Mutating a nanobody against a DUF2007 domain protein

A leucine stands out on one helix of this target, a greasy side chain among glutamates, a glutamine and an arginine. The target is a DUF2007 domain-containing protein from an uncultured Duncaniella species, and the binder is a nanobody. Every structure and binding effect described here is computed rather than measured.

Target sequence: MDLTCIAQFTNPVTADIARGMLENHGIRAIVDNGTILSVLPMPSAIGGARLMVFESDAQEALRLLGEHGDLE

Starting nanobody: QVQLQESGGGLVQAGGSLRLSCAASGRASSIKIMGWFRQAPGKEREFVAAIRWSSGSTKYVDSVKGRFTISRDNSKNTVYLEMNSLKPEDTAVYYCGAVRVSIDNIDKPHLYPYWGQGTQVTVSS

This is the structural model for those sequences.
């Protein structure tokens, strides 16, 4: 299963809070600020944090993020 | 917590036009993206068109460019799909999808957590 980016945050603290929320709901998530995936092209702006999940979890992860909309 | 209801489907002759609507309710004000997808029997759900709520920017599958137009009414939390010059190949169940998070790949159905029940569009020769 491949990782996919489901959200981007300008504040990395917010990204980590979102990651923790997803893991509390049983969804493994990774925050990438360009360090973990530095060998791949990065279409997002430098300084943002990308919230990554497995593609099989993406739909549920996006539902959960939408329900917790104060995590932007 | 977002409910979507499609309408406007029906039977139309080739070359004809239909306008689909998708009304969003519940927490509809938090929607960032709405899209139209379609599924013919025995096929996977296919992207048709999507619109970003804030910018109004749109994306279309190549086969409908110039014939279909997606639009939105900000005051009604409703998106429309104006379908002109319809072809028998356009026959499918059309689904409205929504995402409450701004994502880059708005043409990927597996990223959409909210779906309507679908509306049948049938284009006869």
């Amino acid at each position: 299963m491949d990782l996919t980016c489901i959200a981007q945050f300008t504040n990395p603290v917010t990204a980590d809070i979102a990651r923790g929320m997803l893991e509390n709901h049983g969804i493994r998530a990774i925050v990438d600020n360009g360090t973990i995936l530095s060998v791949l092209p990065m279409p997002s702006a430098i300084g943002g944090a990308r919230l990554m999940v497995f593609e099989s979890d993406a739909q549920e992860a996006l539902r959960l993020l939408g329900e917790h909309g104060d995590l932007e | 917590q977002v409910q979507l209801q499609e309408s406007g489907g029906g039977l139309v002759q080739a070359g004809g036009s239909l306008r689909l609507s998708c009304a969003a309710s519940g927490r509809a004000s938090s929607i960032k993206i709405m899209g139209w997808f379609r599924q013919a029997p025995g096929k996977e759900r296919e992207f048709v068109a999507a619109i970003r709520w804030s910018s109004g920017s749109t994306k279309y599958v190549d086969s409908v460019k110039g014939r279909f137009t997606i639009s939105r009414d900000n005051s009604k939390n409703t998106v429309y799909l104006e379908m002109n010059s319809l072809k028998p190949e356009d026959t499918a169940v059309y689904y409205c999808g929504a995402v409450r998070v701004s994502i880059d790949n708005i043409d990927k159905p597996h990223l959409y957590p909210y779906w309507g029940q679908g509306t049948q569009v049938t284009v006869s020769s």

Residues are numbered sequentially along each chain, without an antibody scheme. The leucine is the target's Leu62, and the site comprises its helix, from Glu55 to Glu67, and a strand from Thr4 to Gln8. Each design is made from the template, the best binder so far. Initially that is the starting nanobody, which has no reliably predicted position on the target.

If D104S+L111G is applied to the binder, binding is predicted to go down. Both mutations shorten side chains in CDR3, the third binding loop, removing a charge and a hydrophobic group. Neither version can be placed with confidence, so contacts cannot explain the loss.

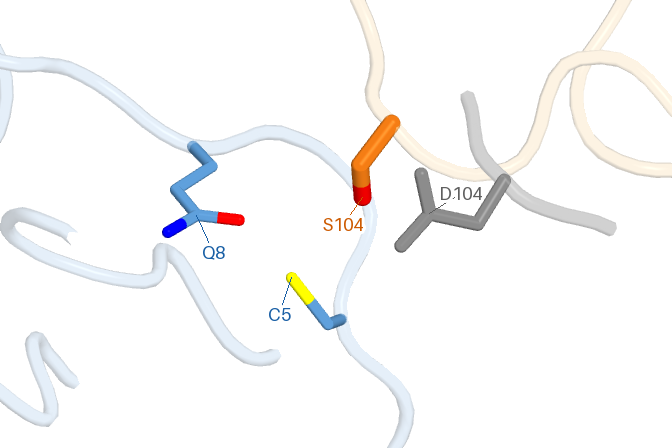
D104S near target Cys5 and Gln8, with the old side chain gray, the new one orange and target residues blue. Here and below, any dashes link polar atoms that lie close in one sampled model; only those that persist from model to model count as bonds in the text.

The computed call for R100F+P113G is a loss. In CDR3, an aromatic ring replaces a positive charge and flexible glycine replaces rigid proline. There is no dependable pose before or after, and the two effects cannot be separated.

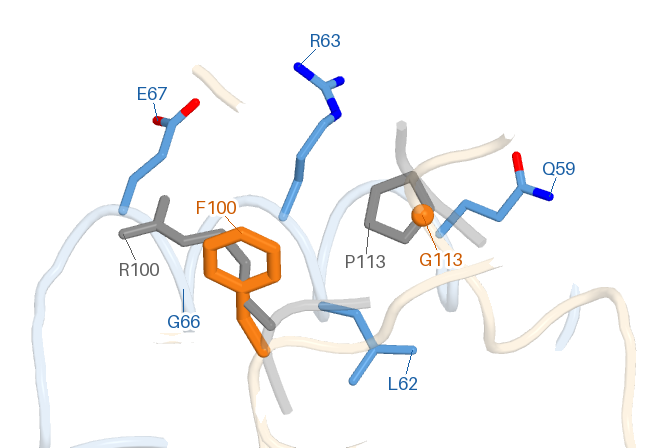
R100F+P113G with target Gln59, Leu62, Arg63, Gly66 and Glu67.

P113L, applied to the same template, yields a looser predicted binder. Proline restricts the backbone, so leucine may leave CDR3 less organized, though there is no trustworthy pose to check this against.

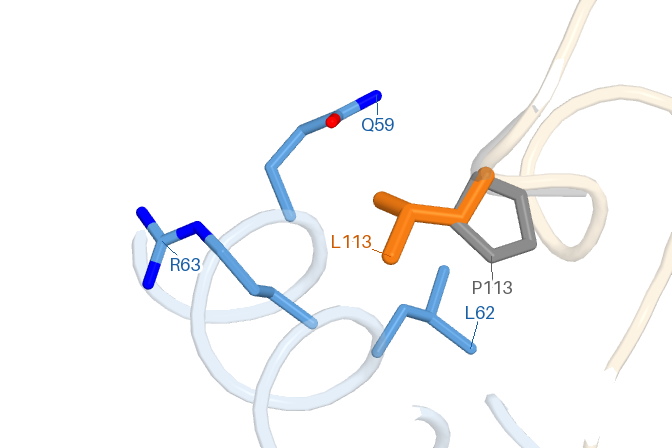
P113L with target Gln59, Leu62 and Arg63, the old binder laid onto the new pose.

When introduced together, V101I+Y114R impair predicted binding. One CDR3 side chain grows by a carbon, and another trades its ring for a positive charge. Placement remains uncertain, leaving the cause open.

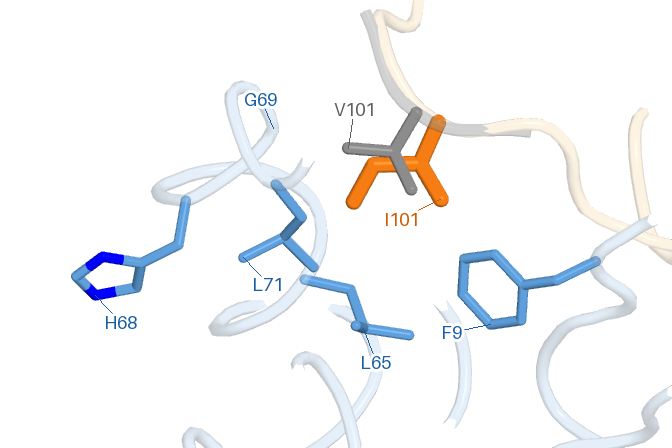
V101I with target Phe9, Leu65, His68, Gly69 and Leu71, the old binder laid onto the new pose.

The I103K variant is predicted to be a weaker binder than the template. Lysine puts a charge at a hydrophobic CDR3 position, which may remove useful nonpolar surface, but neither version docks convincingly.

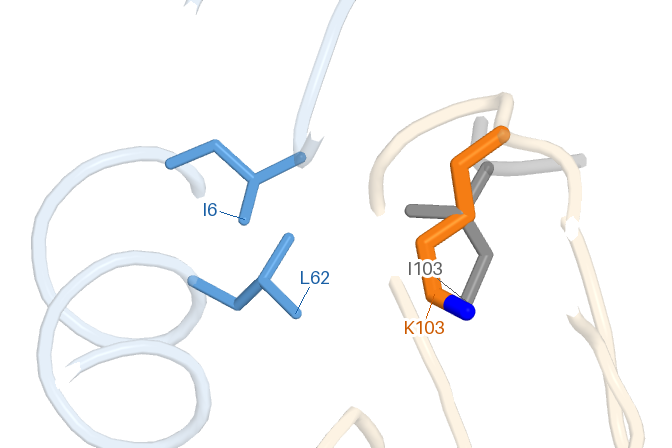
I103K with target Ile6 and Leu62.

If R100E is applied, binding is expected to go up. The binder now takes a defined pose, with Glu100 of CDR3 resting against target Gly66, where the lack of a side chain allows a close approach to the helix. Reversing the charge may also relieve repulsion from target Arg63, although no salt bridge is seen. This design becomes the template.

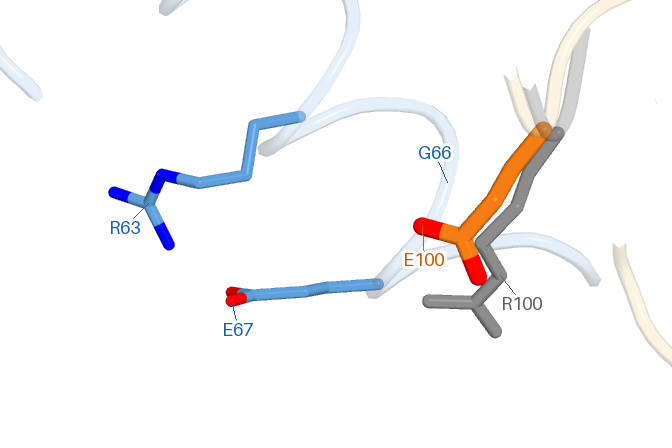
R100E with target Arg63, Gly66 and Glu67.

The predicted call for M34T is essentially no change. Neither methionine nor threonine at this CDR1 position keeps a steady contact with the target, which plausibly explains the indifference. The template retains Met34.

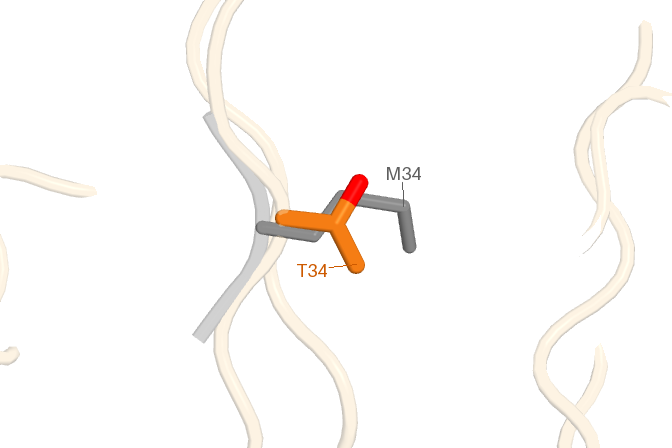
M34T, with no target residue close enough to draw.

L111N yields a far looser binder in the prediction. The template's Leu111, in CDR3, lies against target Leu62, and with asparagine the defined pose is lost. The two side chains are similar in size, so the likely problem is a polar amide facing a hydrocarbon that offers it no hydrogen bonds.

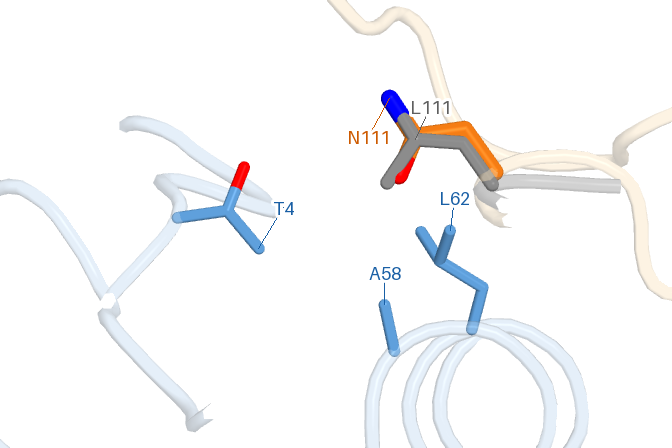
L111N with target Thr4, Ala58 and Leu62.

When introduced into the template, I33V+P109A greatly improves predicted binding. Position 33, in CDR1, has no lasting target contact before or after. In CDR3, Pro109 makes a backbone hydrogen bond to target Gln59, whereas Ala109 only grazes that residue. The gains appear elsewhere: binder Val99 now packs against target Leu62, and binder His110 both touches and hydrogen-bonds to target Thr4. Perhaps the loop settles more snugly, but neither mutation can be credited alone. Both join R100E in the template.

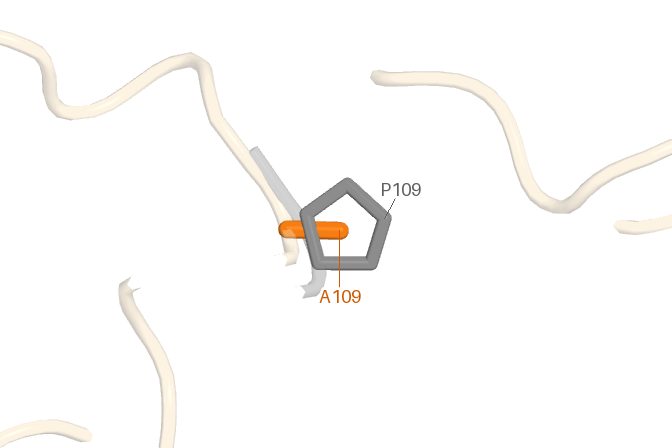
P109A, with no target residue near enough to be shown.

The P113Y variant is modelled as a much weaker binder than this new template. Binder Pro113 nestles against Gln59, Leu62 and Arg63 on the target helix, while the tyrosine design finds no reliable pose. A compact ring that also stiffens the loop seems to suit this spot, consistent with the earlier loss for leucine.

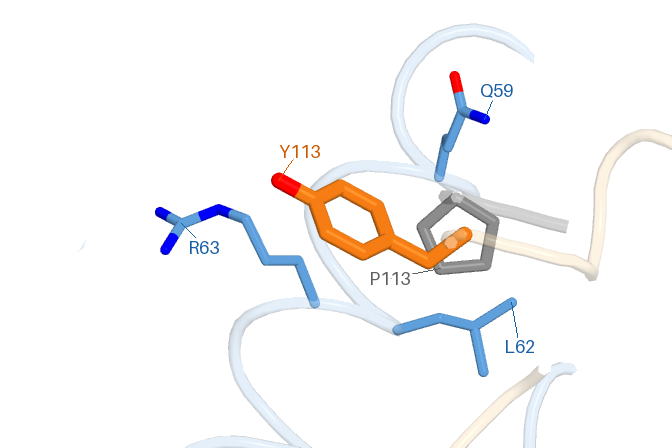
P113Y with target Gln59, Leu62 and Arg63.

If V99Y+H110W is applied, predicted binding falls steeply. In the template, Val99 meets target Leu62, while His110 hydrogen-bonds to target Thr4 and packs against it and Glu55. With two larger aromatics, the binder can no longer be placed confidently. Crowding is a reasonable guess, and either mutation could be responsible.

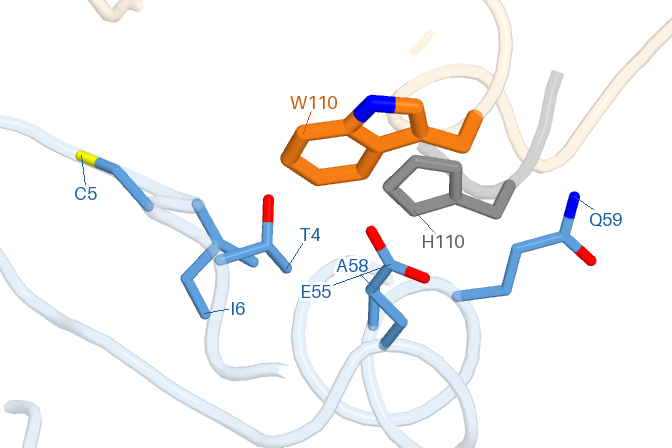
H110W with target Thr4, Cys5, Ile6, Glu55, Ala58 and Gln59.

The computed call for Y114K is a large loss. Binder Tyr114, at the end of CDR3, lies against target Arg63, and the lysine design has no dependable pose. Aromatic rings pair well with arginine's flat, charged head, so lysine probably replaces a favorable contact with repulsion.

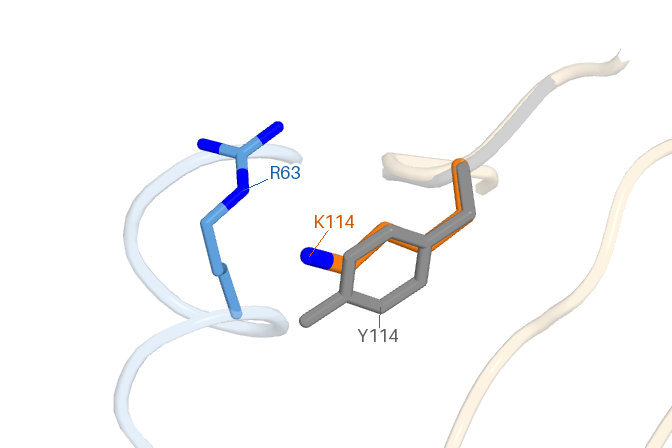
Y114K with target Arg63, the variant laid onto the earlier design's pose.

V99I+Y114I, applied to the template, yields a far looser predicted binder. The original residues contact target Leu62 and Arg63 respectively, and after the swap the pose becomes uncertain. Even with no charge introduced, extra bulk at 99 or the missing ring at 114 may be enough to unseat the loop.

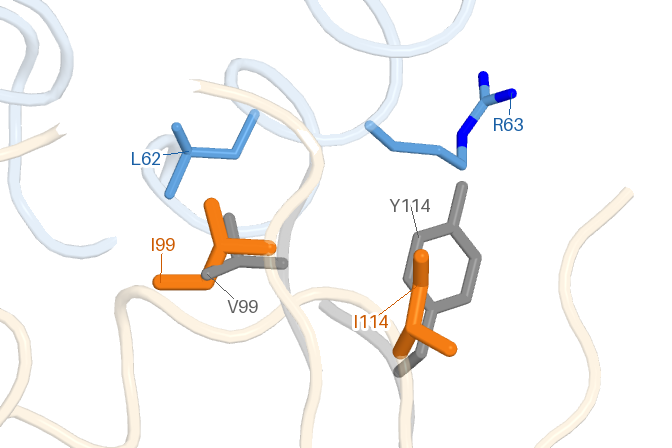
V99I+Y114I with target Leu62 and Arg63.

When introduced alone, L111F impairs predicted binding. Where the leucine touches target Leu62, phenylalanine also reaches Thr4 and Ala58. However, the binder's neighboring His110 loses its hydrogen bond to Thr4 and its packing against Thr4 and Glu55. The ring appears to displace its neighbor, a reminder that one residue can gain contacts while the whole interface suffers.

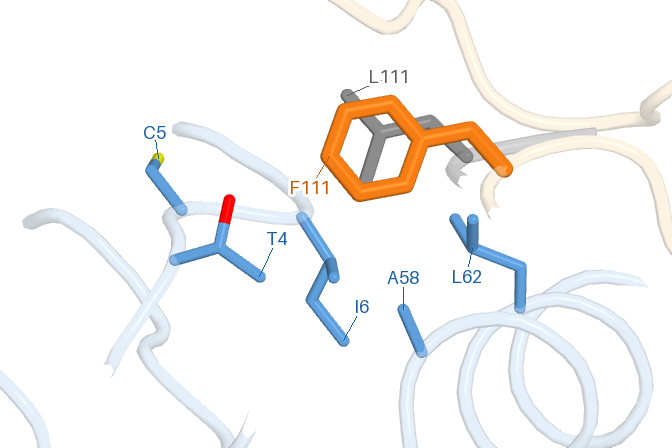
L111F with target Thr4, Cys5, Ile6, Ala58 and Leu62.

The R27S variant is predicted to bind far more weakly than the template. Binder Arg27 reaches from CDR1 to target Glu67, whereas serine makes no steady contact. Arginine's length and its charge, opposite to the glutamate's, may help anchor this end of the site.

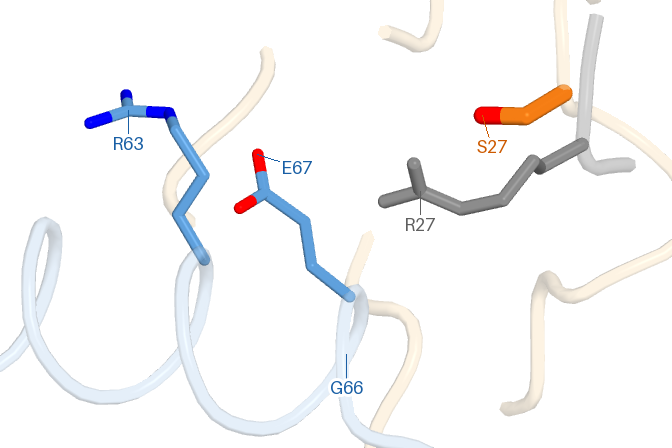
R27S with target Arg63, Gly66 and Glu67.

If D104I is applied, binding is predicted to rise. Asp104 in CDR3 hydrogen-bonds to Gln8 on the target strand, and isoleucine packs against that same residue instead. Pulling a charged group away from water is costly, so the hydrogen bond may be worth less than the nonpolar contact replacing it. The template takes on D104I.

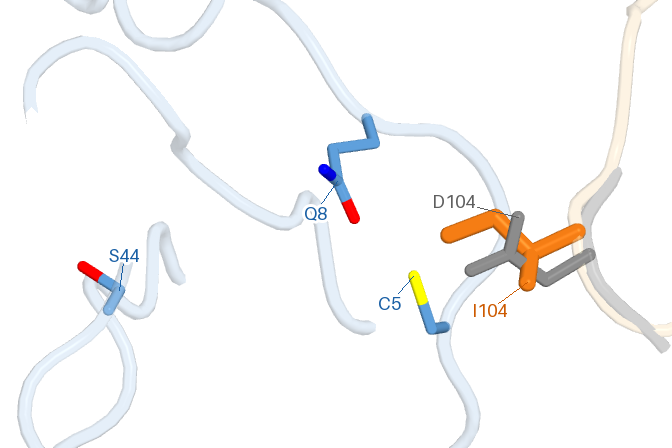
D104I with target Cys5, Gln8 and Ser44.

L111P+Y114I, applied to this template, yields a much looser predicted binder. Leu111 and Tyr114 rest against target Leu62 and Arg63 respectively, and without them no convincing pose remains. Proline may distort the loop, and isoleucine offers the arginine no ring, but their shares of the loss are unknown.

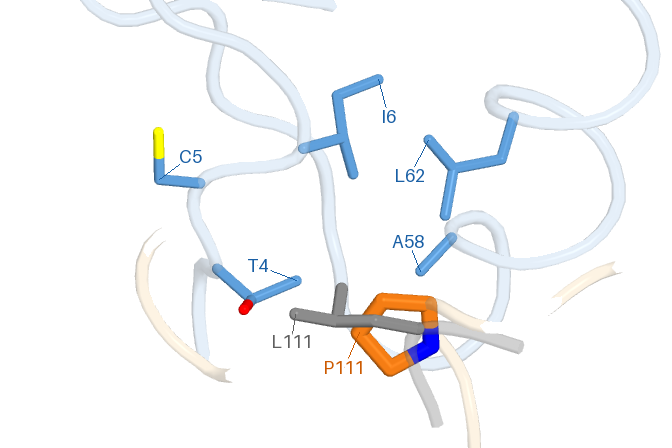
L111P with target Thr4, Cys5, Ile6, Ala58 and Leu62.

The best design overall carries I33V+R100E+D104I+P109A. It is predicted to bind far better than the starting nanobody, with moderate confidence in its modelled interface.

Final sequence: QVQLQESGGGLVQAGGSLRLSCAASGRASSIKVMGWFRQAPGKEREFVAAIRWSSGSTKYVDSVKGRFTISRDNSKNTVYLEMNSLKPEDTAVYYCGAVEVSIINIDKAHLYPYWGQGTQVTVSS

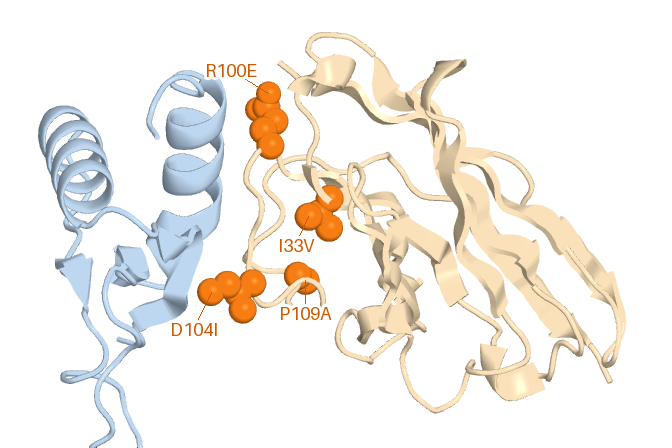
The whole final complex, with the target pale blue, the binder pale orange and side chains that differ from the start as orange spheres.

The predictions favor a CDR3 that surrounds target Leu62 with modest hydrophobic side chains: Val99, Val101, Ile103, Leu111 and Pro113. Val101 also reaches target Leu65, while target Gln59 meets Pro113 and forms a backbone hydrogen bond with binder Tyr112.

Around that center, they favor Glu100 against target Gly66, Ile104 against Gln8, His110 against Thr4 and Glu55, and the ring of Tyr114 against Arg63. The binder's Val33 and Ala109 are supported only as a pair. Its Arg27 is worth keeping, although the contact with target Glu67 is not among those of the final model.

The changes to avoid are a positive charge at binder positions 100, 103 or 114, a polar or bulkier residue at 111, and replacement of Pro113. Enlarging Val99 or His110 is suspect too, though tested only in combination. Above all, the predictions favor side chains that fit around the target's Leu62 while leaving their neighbors' contacts intact.